# Reading a nanobody interface, mutation by mutation

The target is a DNA ligase from Clostridia, possibly a single domain of it.

Target sequence: MIIQPDRESRNVNELFYEYEARRIAELNEIFGEVELTAAEKRTLIWLAGWEESTVANVISAVRKAMEAEAKRQELPPVRRTEKPPAGRKGSF

Starting nanobody, numbered sequentially rather than by an antibody scheme: QLQLVESGGGLVQAGGSMRLSCAASGTSTVIVMGWHRQAPGKQRELVAKITSDGTSYDDSVKGRFTISRDNTKNTVYLQMNSLKVEDTAVYYCAAVQAVPERELYWGQGTQVTVSS

Every structure and binding outcome here is a computed prediction, not a measurement.

## 1. V99->N

Q: The starting binder has no reliable placement on the target, so V99 in its CDR3 has no assignable partners. Would you expect V99->N to loosen its hold?

A: No, the predicted hold tightens greatly, and this variant becomes the running best. N99 rests against target G49 and W50, hydrogen-bonding through its side chain to the backbone of W46 and through its backbone to that of G49. The small amide probably supplies an anchor that valine cannot.

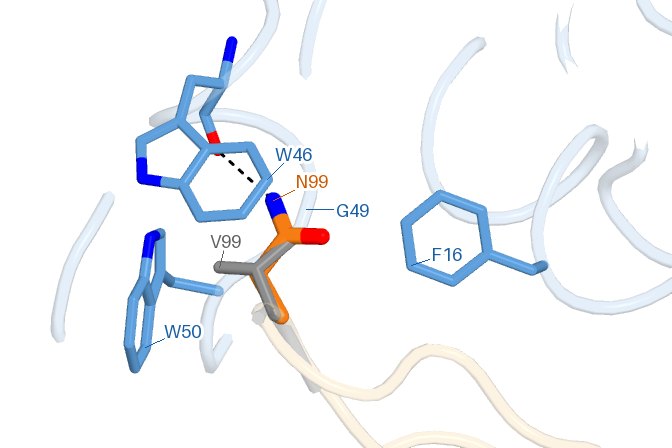
V99->N, with the old side chain gray, the new one orange, and target F16, W46, G49 and W50 blue. These views use one predicted model apiece and draw its polar contacts as dashes; some don't hold up in repeat predictions, and the text doesn't count them.

## 2. L104->G

Q: Binder L104, in CDR3, lies against target N13. Is binding impaired by L104->G?

A: Yes, predicted binding is impaired, so leucine stays. Glycine only grazes target V12, and likely gives up packing while making the loop floppier.

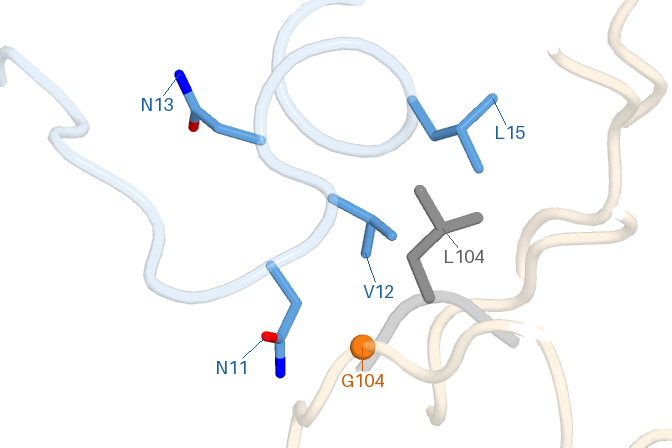
L104->G beside target N11, V12, N13 and L15.

## 3. R102->E

Q: In CDR3, R102 contacts target F16, hydrogen-bonds through its backbone to N13, and sits near the similarly charged R10. Does R102->E help or hurt?

A: It hurts in the model, and arginine remains. Glutamate keeps the F16 contact but loses the bond to N13, which may outweigh any relief from charge repulsion.

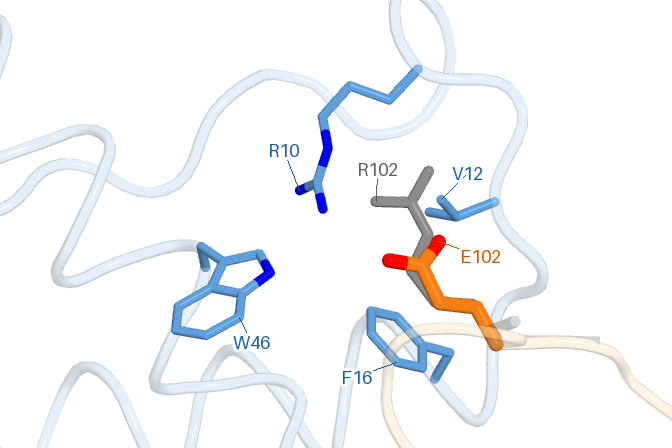
R102->E with target R10, V12, F16 and W46.

## 4. N99->F

Q: Binder N99 hydrogen-bonds to the target backbone at W46 and G49. Would you expect N99->F to loosen the hold?

A: Yes, the modelled hold loosens sharply, and N99 is kept. The binder no longer has a dependable placement, plausibly because phenylalanine adds bulk and removes the hydrogen-bonding amide.

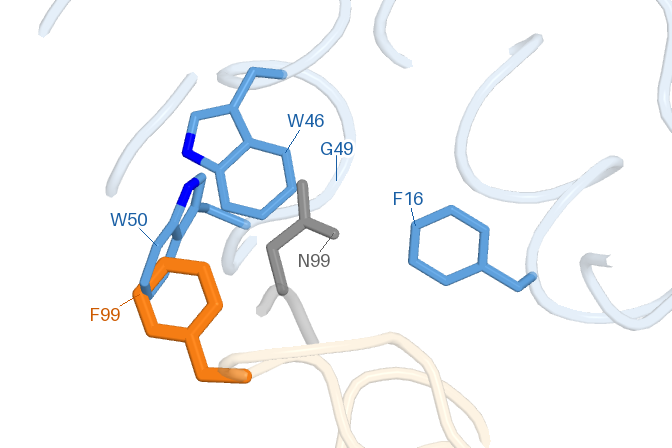
N99->F laid onto the earlier design's pose, near target F16, W46, G49 and W50.

## 5. N99->Y

Q: Binder N99 also nestles against target W50. Is binding impaired by N99->Y, which brings a ring bearing a hydroxyl?

A: Yes, predicted binding is severely impaired, and the running best stands. No convincing complex emerges. The hydroxyl probably lies too far out to stand in for asparagine's amide.

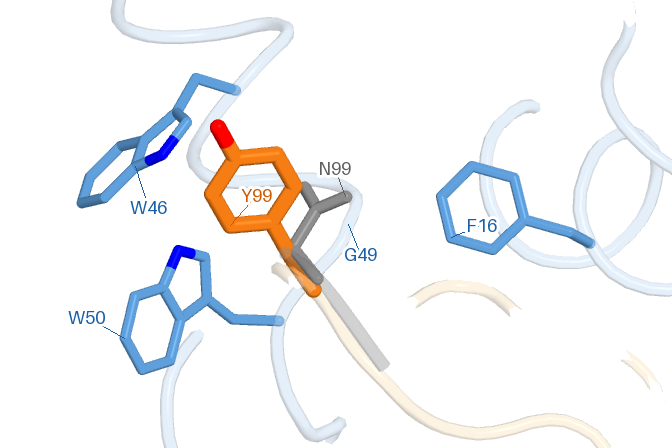
N99->Y with target F16, W46, G49 and W50.

## 6. S52->R

Q: Binder S52, in CDR2, touches target E52. Does S52->R help or hurt?

A: Neither: computed binding is about the same, so serine stays. Arginine keeps the contact and adds a hydrogen bond from its backbone, but forms no salt bridge. Neighbouring opposite charges need not pair.

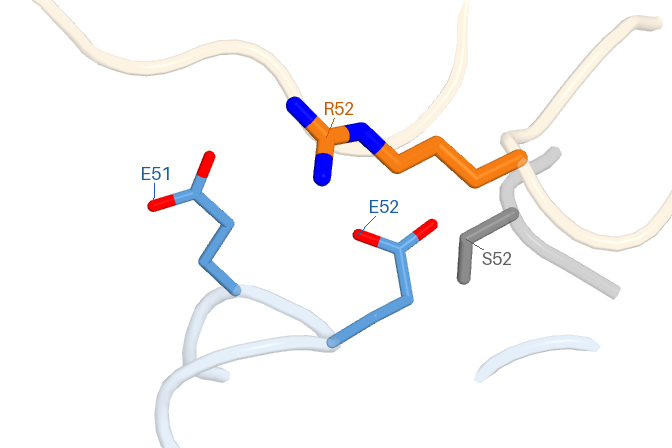
S52->R beside target E51 and E52.

## 7. N99->W

Q: Binder N99 meets target G49 and the tryptophans W46 and W50. Would you expect N99->W to loosen the hold?

A: Yes, the predicted hold is far looser, and asparagine remains. The binder's position becomes uncertain, as with the other rings. This site appears to need a compact backbone partner despite its aromatic surroundings.

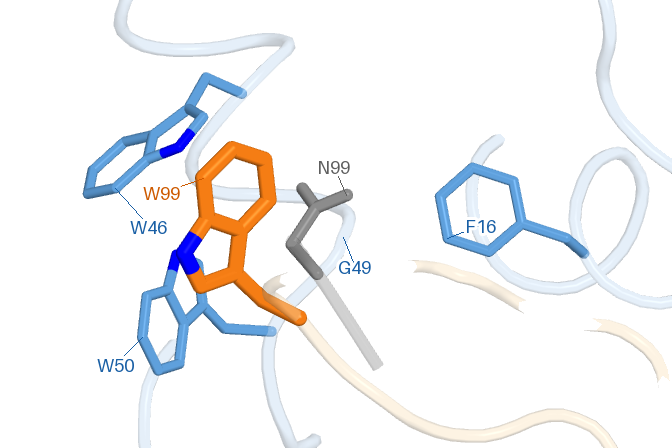
N99->W among target F16, W46, G49 and W50.

## 8. D53->Y

Q: In CDR2, D53 leans on target R22 and forms a salt bridge with R23, close to the acidic E26. Is binding impaired by D53->Y?

A: Yes, modelled binding is impaired, so aspartate stays. Tyrosine lies against target R23 and E52, but that packing apparently cannot repay the lost salt bridge.

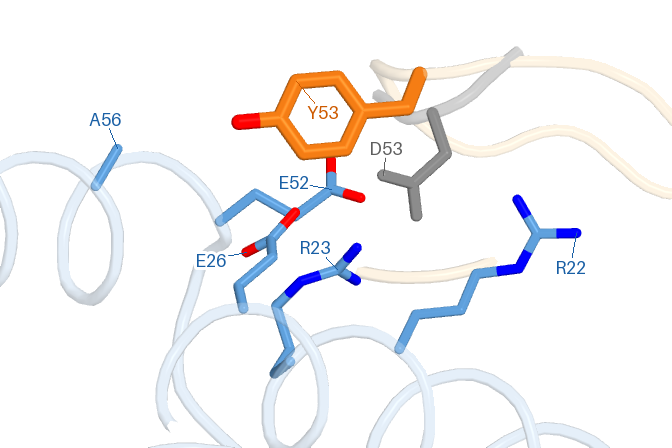
D53->Y with target R22, R23, E26 and E52.

## 9. I31->P

Q: In CDR1, I31 fits against target F16, Y19 and E51. Does I31->P help or hurt?

A: It hurts predicted binding, and isoleucine is retained. Proline reaches only Y19, although binder A98 picks up E51. Isoleucine probably spans the aromatic patch better, and proline may also constrain the loop.

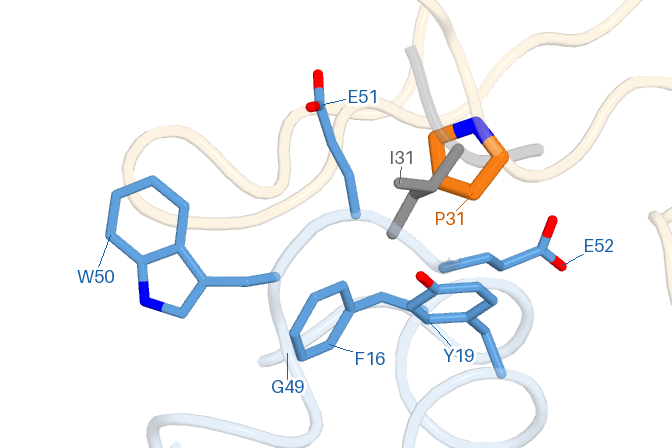
I31->P near target F16, Y19 and E51.

## 10. T29->D

Q: Also in CDR1, T29 rests on target E51. Would you expect T29->D to loosen the hold?

A: No, the computed hold is essentially unchanged, and T29 stays. Aspartate only brushes E51, suggesting that this contact contributes little.

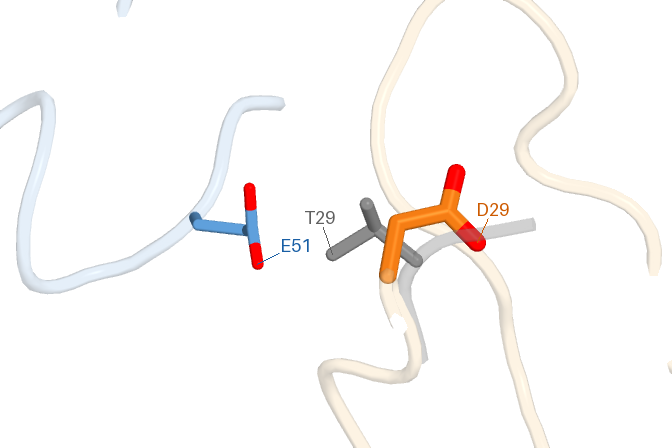
T29->D beside target E51.

## 11. T51->S/E101->G

Q: Binder T51, in CDR2, skims target Y19, while E101 in CDR3 has no lasting target partner. Is binding impaired by T51->S/E101->G?

A: Not at all; predicted binding is enhanced, and both mutations enter the running best. Neither new residue consistently touches the target, so contacts do not explain the gain. Glycine might ease a turn in CDR3, but neither mutation can be credited alone.

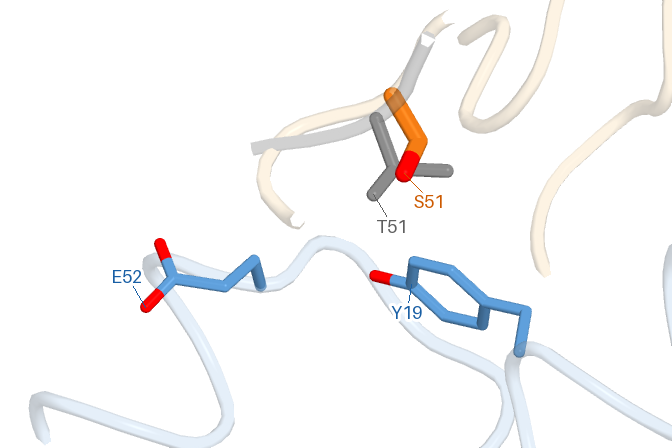
T51->S with target Y19 and E52.

## 12. Q97->W/N99->Y

Q: In CDR3, Q97 grazes target F16, while N99 contacts F16, G49 and W50 and bonds to the backbone at W46 and G49. Does Q97->W/N99->Y help or hurt?

A: It hurts badly in the model, and neither mutation is kept. W97 finds no regular partner. Y99 lies against target W46 and W50 without the hydrogen bonds, and binder P100 loses its contact with W50. Given the earlier N99->Y result, losing asparagine is probably enough to explain the drop.

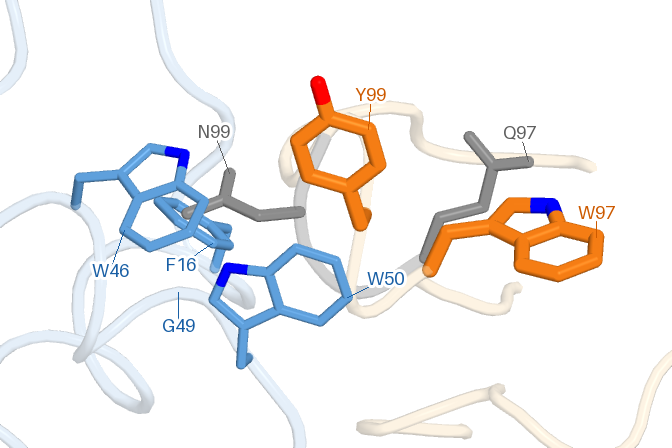
Q97->W/N99->Y near target F16, W46, G49 and W50.

## 13. P100->R

Q: In CDR3, P100 sits against target W50. Would you expect P100->R to loosen the hold?

A: No, the predicted hold tightens, and R100 joins the running best. Arginine itself scarcely reaches target F16, but its neighbours change. Binder G101 gains backbone hydrogen bonds with target N13, and binder R102 trades its F16 contact for a hydrogen bond to the backbone of R10. Removing proline's constraint may let the loop settle differently.

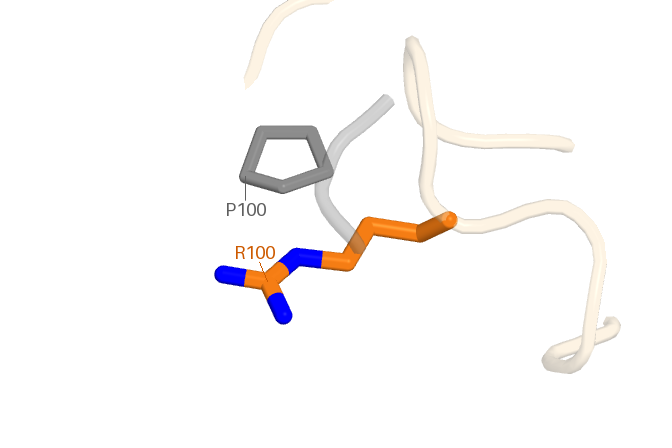
P100->R with the old binder laid onto the new pose and no target residue close enough to draw.

## 14. R102->Y

Q: The side chain of binder R102 now bonds to the backbone of target R10. Is binding impaired by R102->Y?

A: Yes, computed binding is greatly impaired, so R102 stays. The variant has no trustworthy placement. A rigid ring probably cannot reproduce arginine's flexible reach and hydrogen bonding.

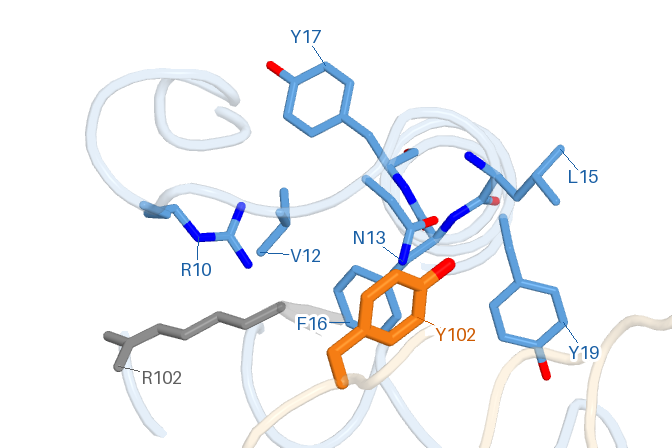
R102->Y laid onto the earlier design's pose, near target R10, V12, N13 and F16.

## 15. R102->G/E103->G

Q: In CDR3, R102 bonds to target R10, and the backbone of E103 bonds to target N13. Does R102->G/E103->G help or hurt?

A: It hurts predicted binding, leaving the running best unchanged. The glycines merely brush N13, and binder V32 loses contact with target L15. Lost hydrogen bonds and a slacker loop are likely causes, though each mutation's share is unknown.

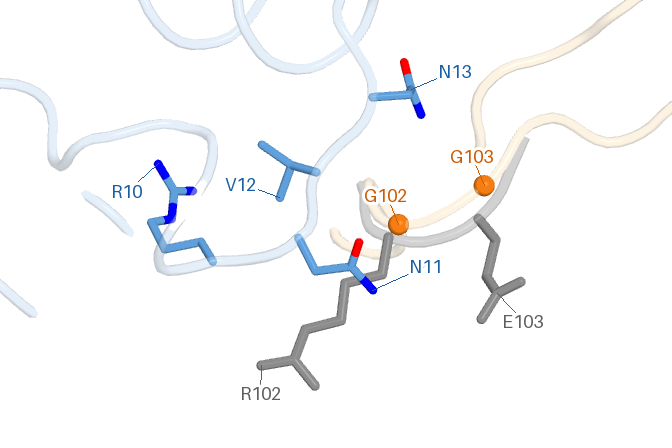
R102->G/E103->G beside target R10, N11, V12 and N13.

## 16. D53->W/E103->H

Q: Binder D53 now forms salt bridges with target R22 and R23 near E26, while binder E103 bonds to N13. Would you expect D53->W/E103->H to loosen the hold?

A: Yes, the modelled hold loosens greatly, and the pair is dropped. W53 covers target R22, R23 and E26 without salt bridges. H103 only grazes target N13, and binder L104 loses its packing there. Binder K49 gains contact with target L15, and binder S52 a hydrogen bond to E52, but these apparently cannot compensate. Neither mutation can be blamed alone.

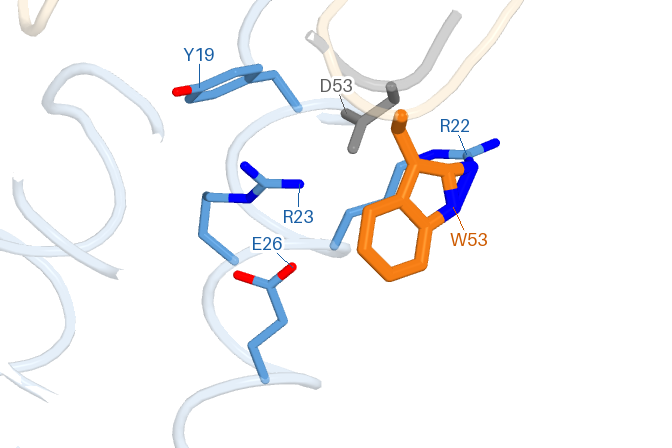
D53->W with target Y19, R22, R23 and E26.

## What the predictions favor

The best variant overall carries T51->S/V99->N/P100->R/E101->G and is predicted to bind far better than the start.

Final sequence: QLQLVESGGGLVQAGGSMRLSCAASGTSTVIVMGWHRQAPGKQRELVAKISSDGTSYDDSVKGRFTISRDNTKNTVYLQMNSLKVEDTAVYYCAAVQANRGRELYWGQGTQVTVSS

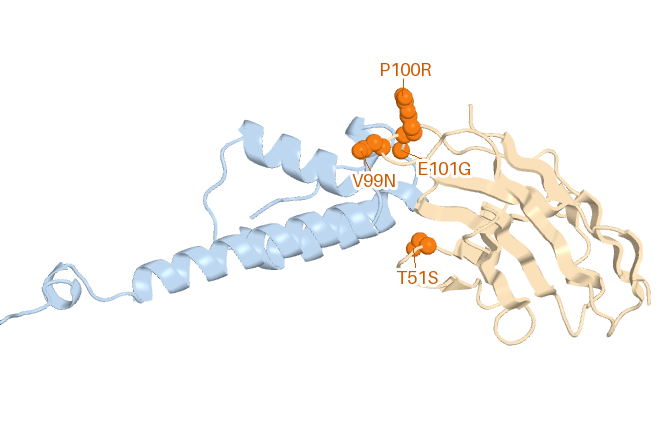
The whole final complex, with the target pale blue, the binder pale orange, and side chains that differ from the start as orange spheres.

Above all, the predictions favor a CDR3 that hydrogen-bonds to the target's backbone, with a compact asparagine at 99 for W46 and G49 and a long arginine at 102 for R10. Target N13 is held by the binder's backbone at 101 and 103 and by leucine at 104. Arginine is preferred to proline at 100, probably for its effect on loop shape.

Along the target's helices, the predictions favor aspartate at binder position 53, facing R22 and R23, and hydrophobic isoleucine at 31, against F16 and Y19. Binder V32, L46 and V96 gather around target L15, and binder K49 pairs with target E18, although no variant tests these positions. Binder positions 29 and 52 tolerate the mutations tried.

The predictions disfavor aromatic rings at binder positions 53, 99 and 102, proline at 31, glutamate at 102, and glycine at 104 or at 102 and 103 together. In these models, extra bulk does not make up for a well-placed hydrogen bond or salt bridge.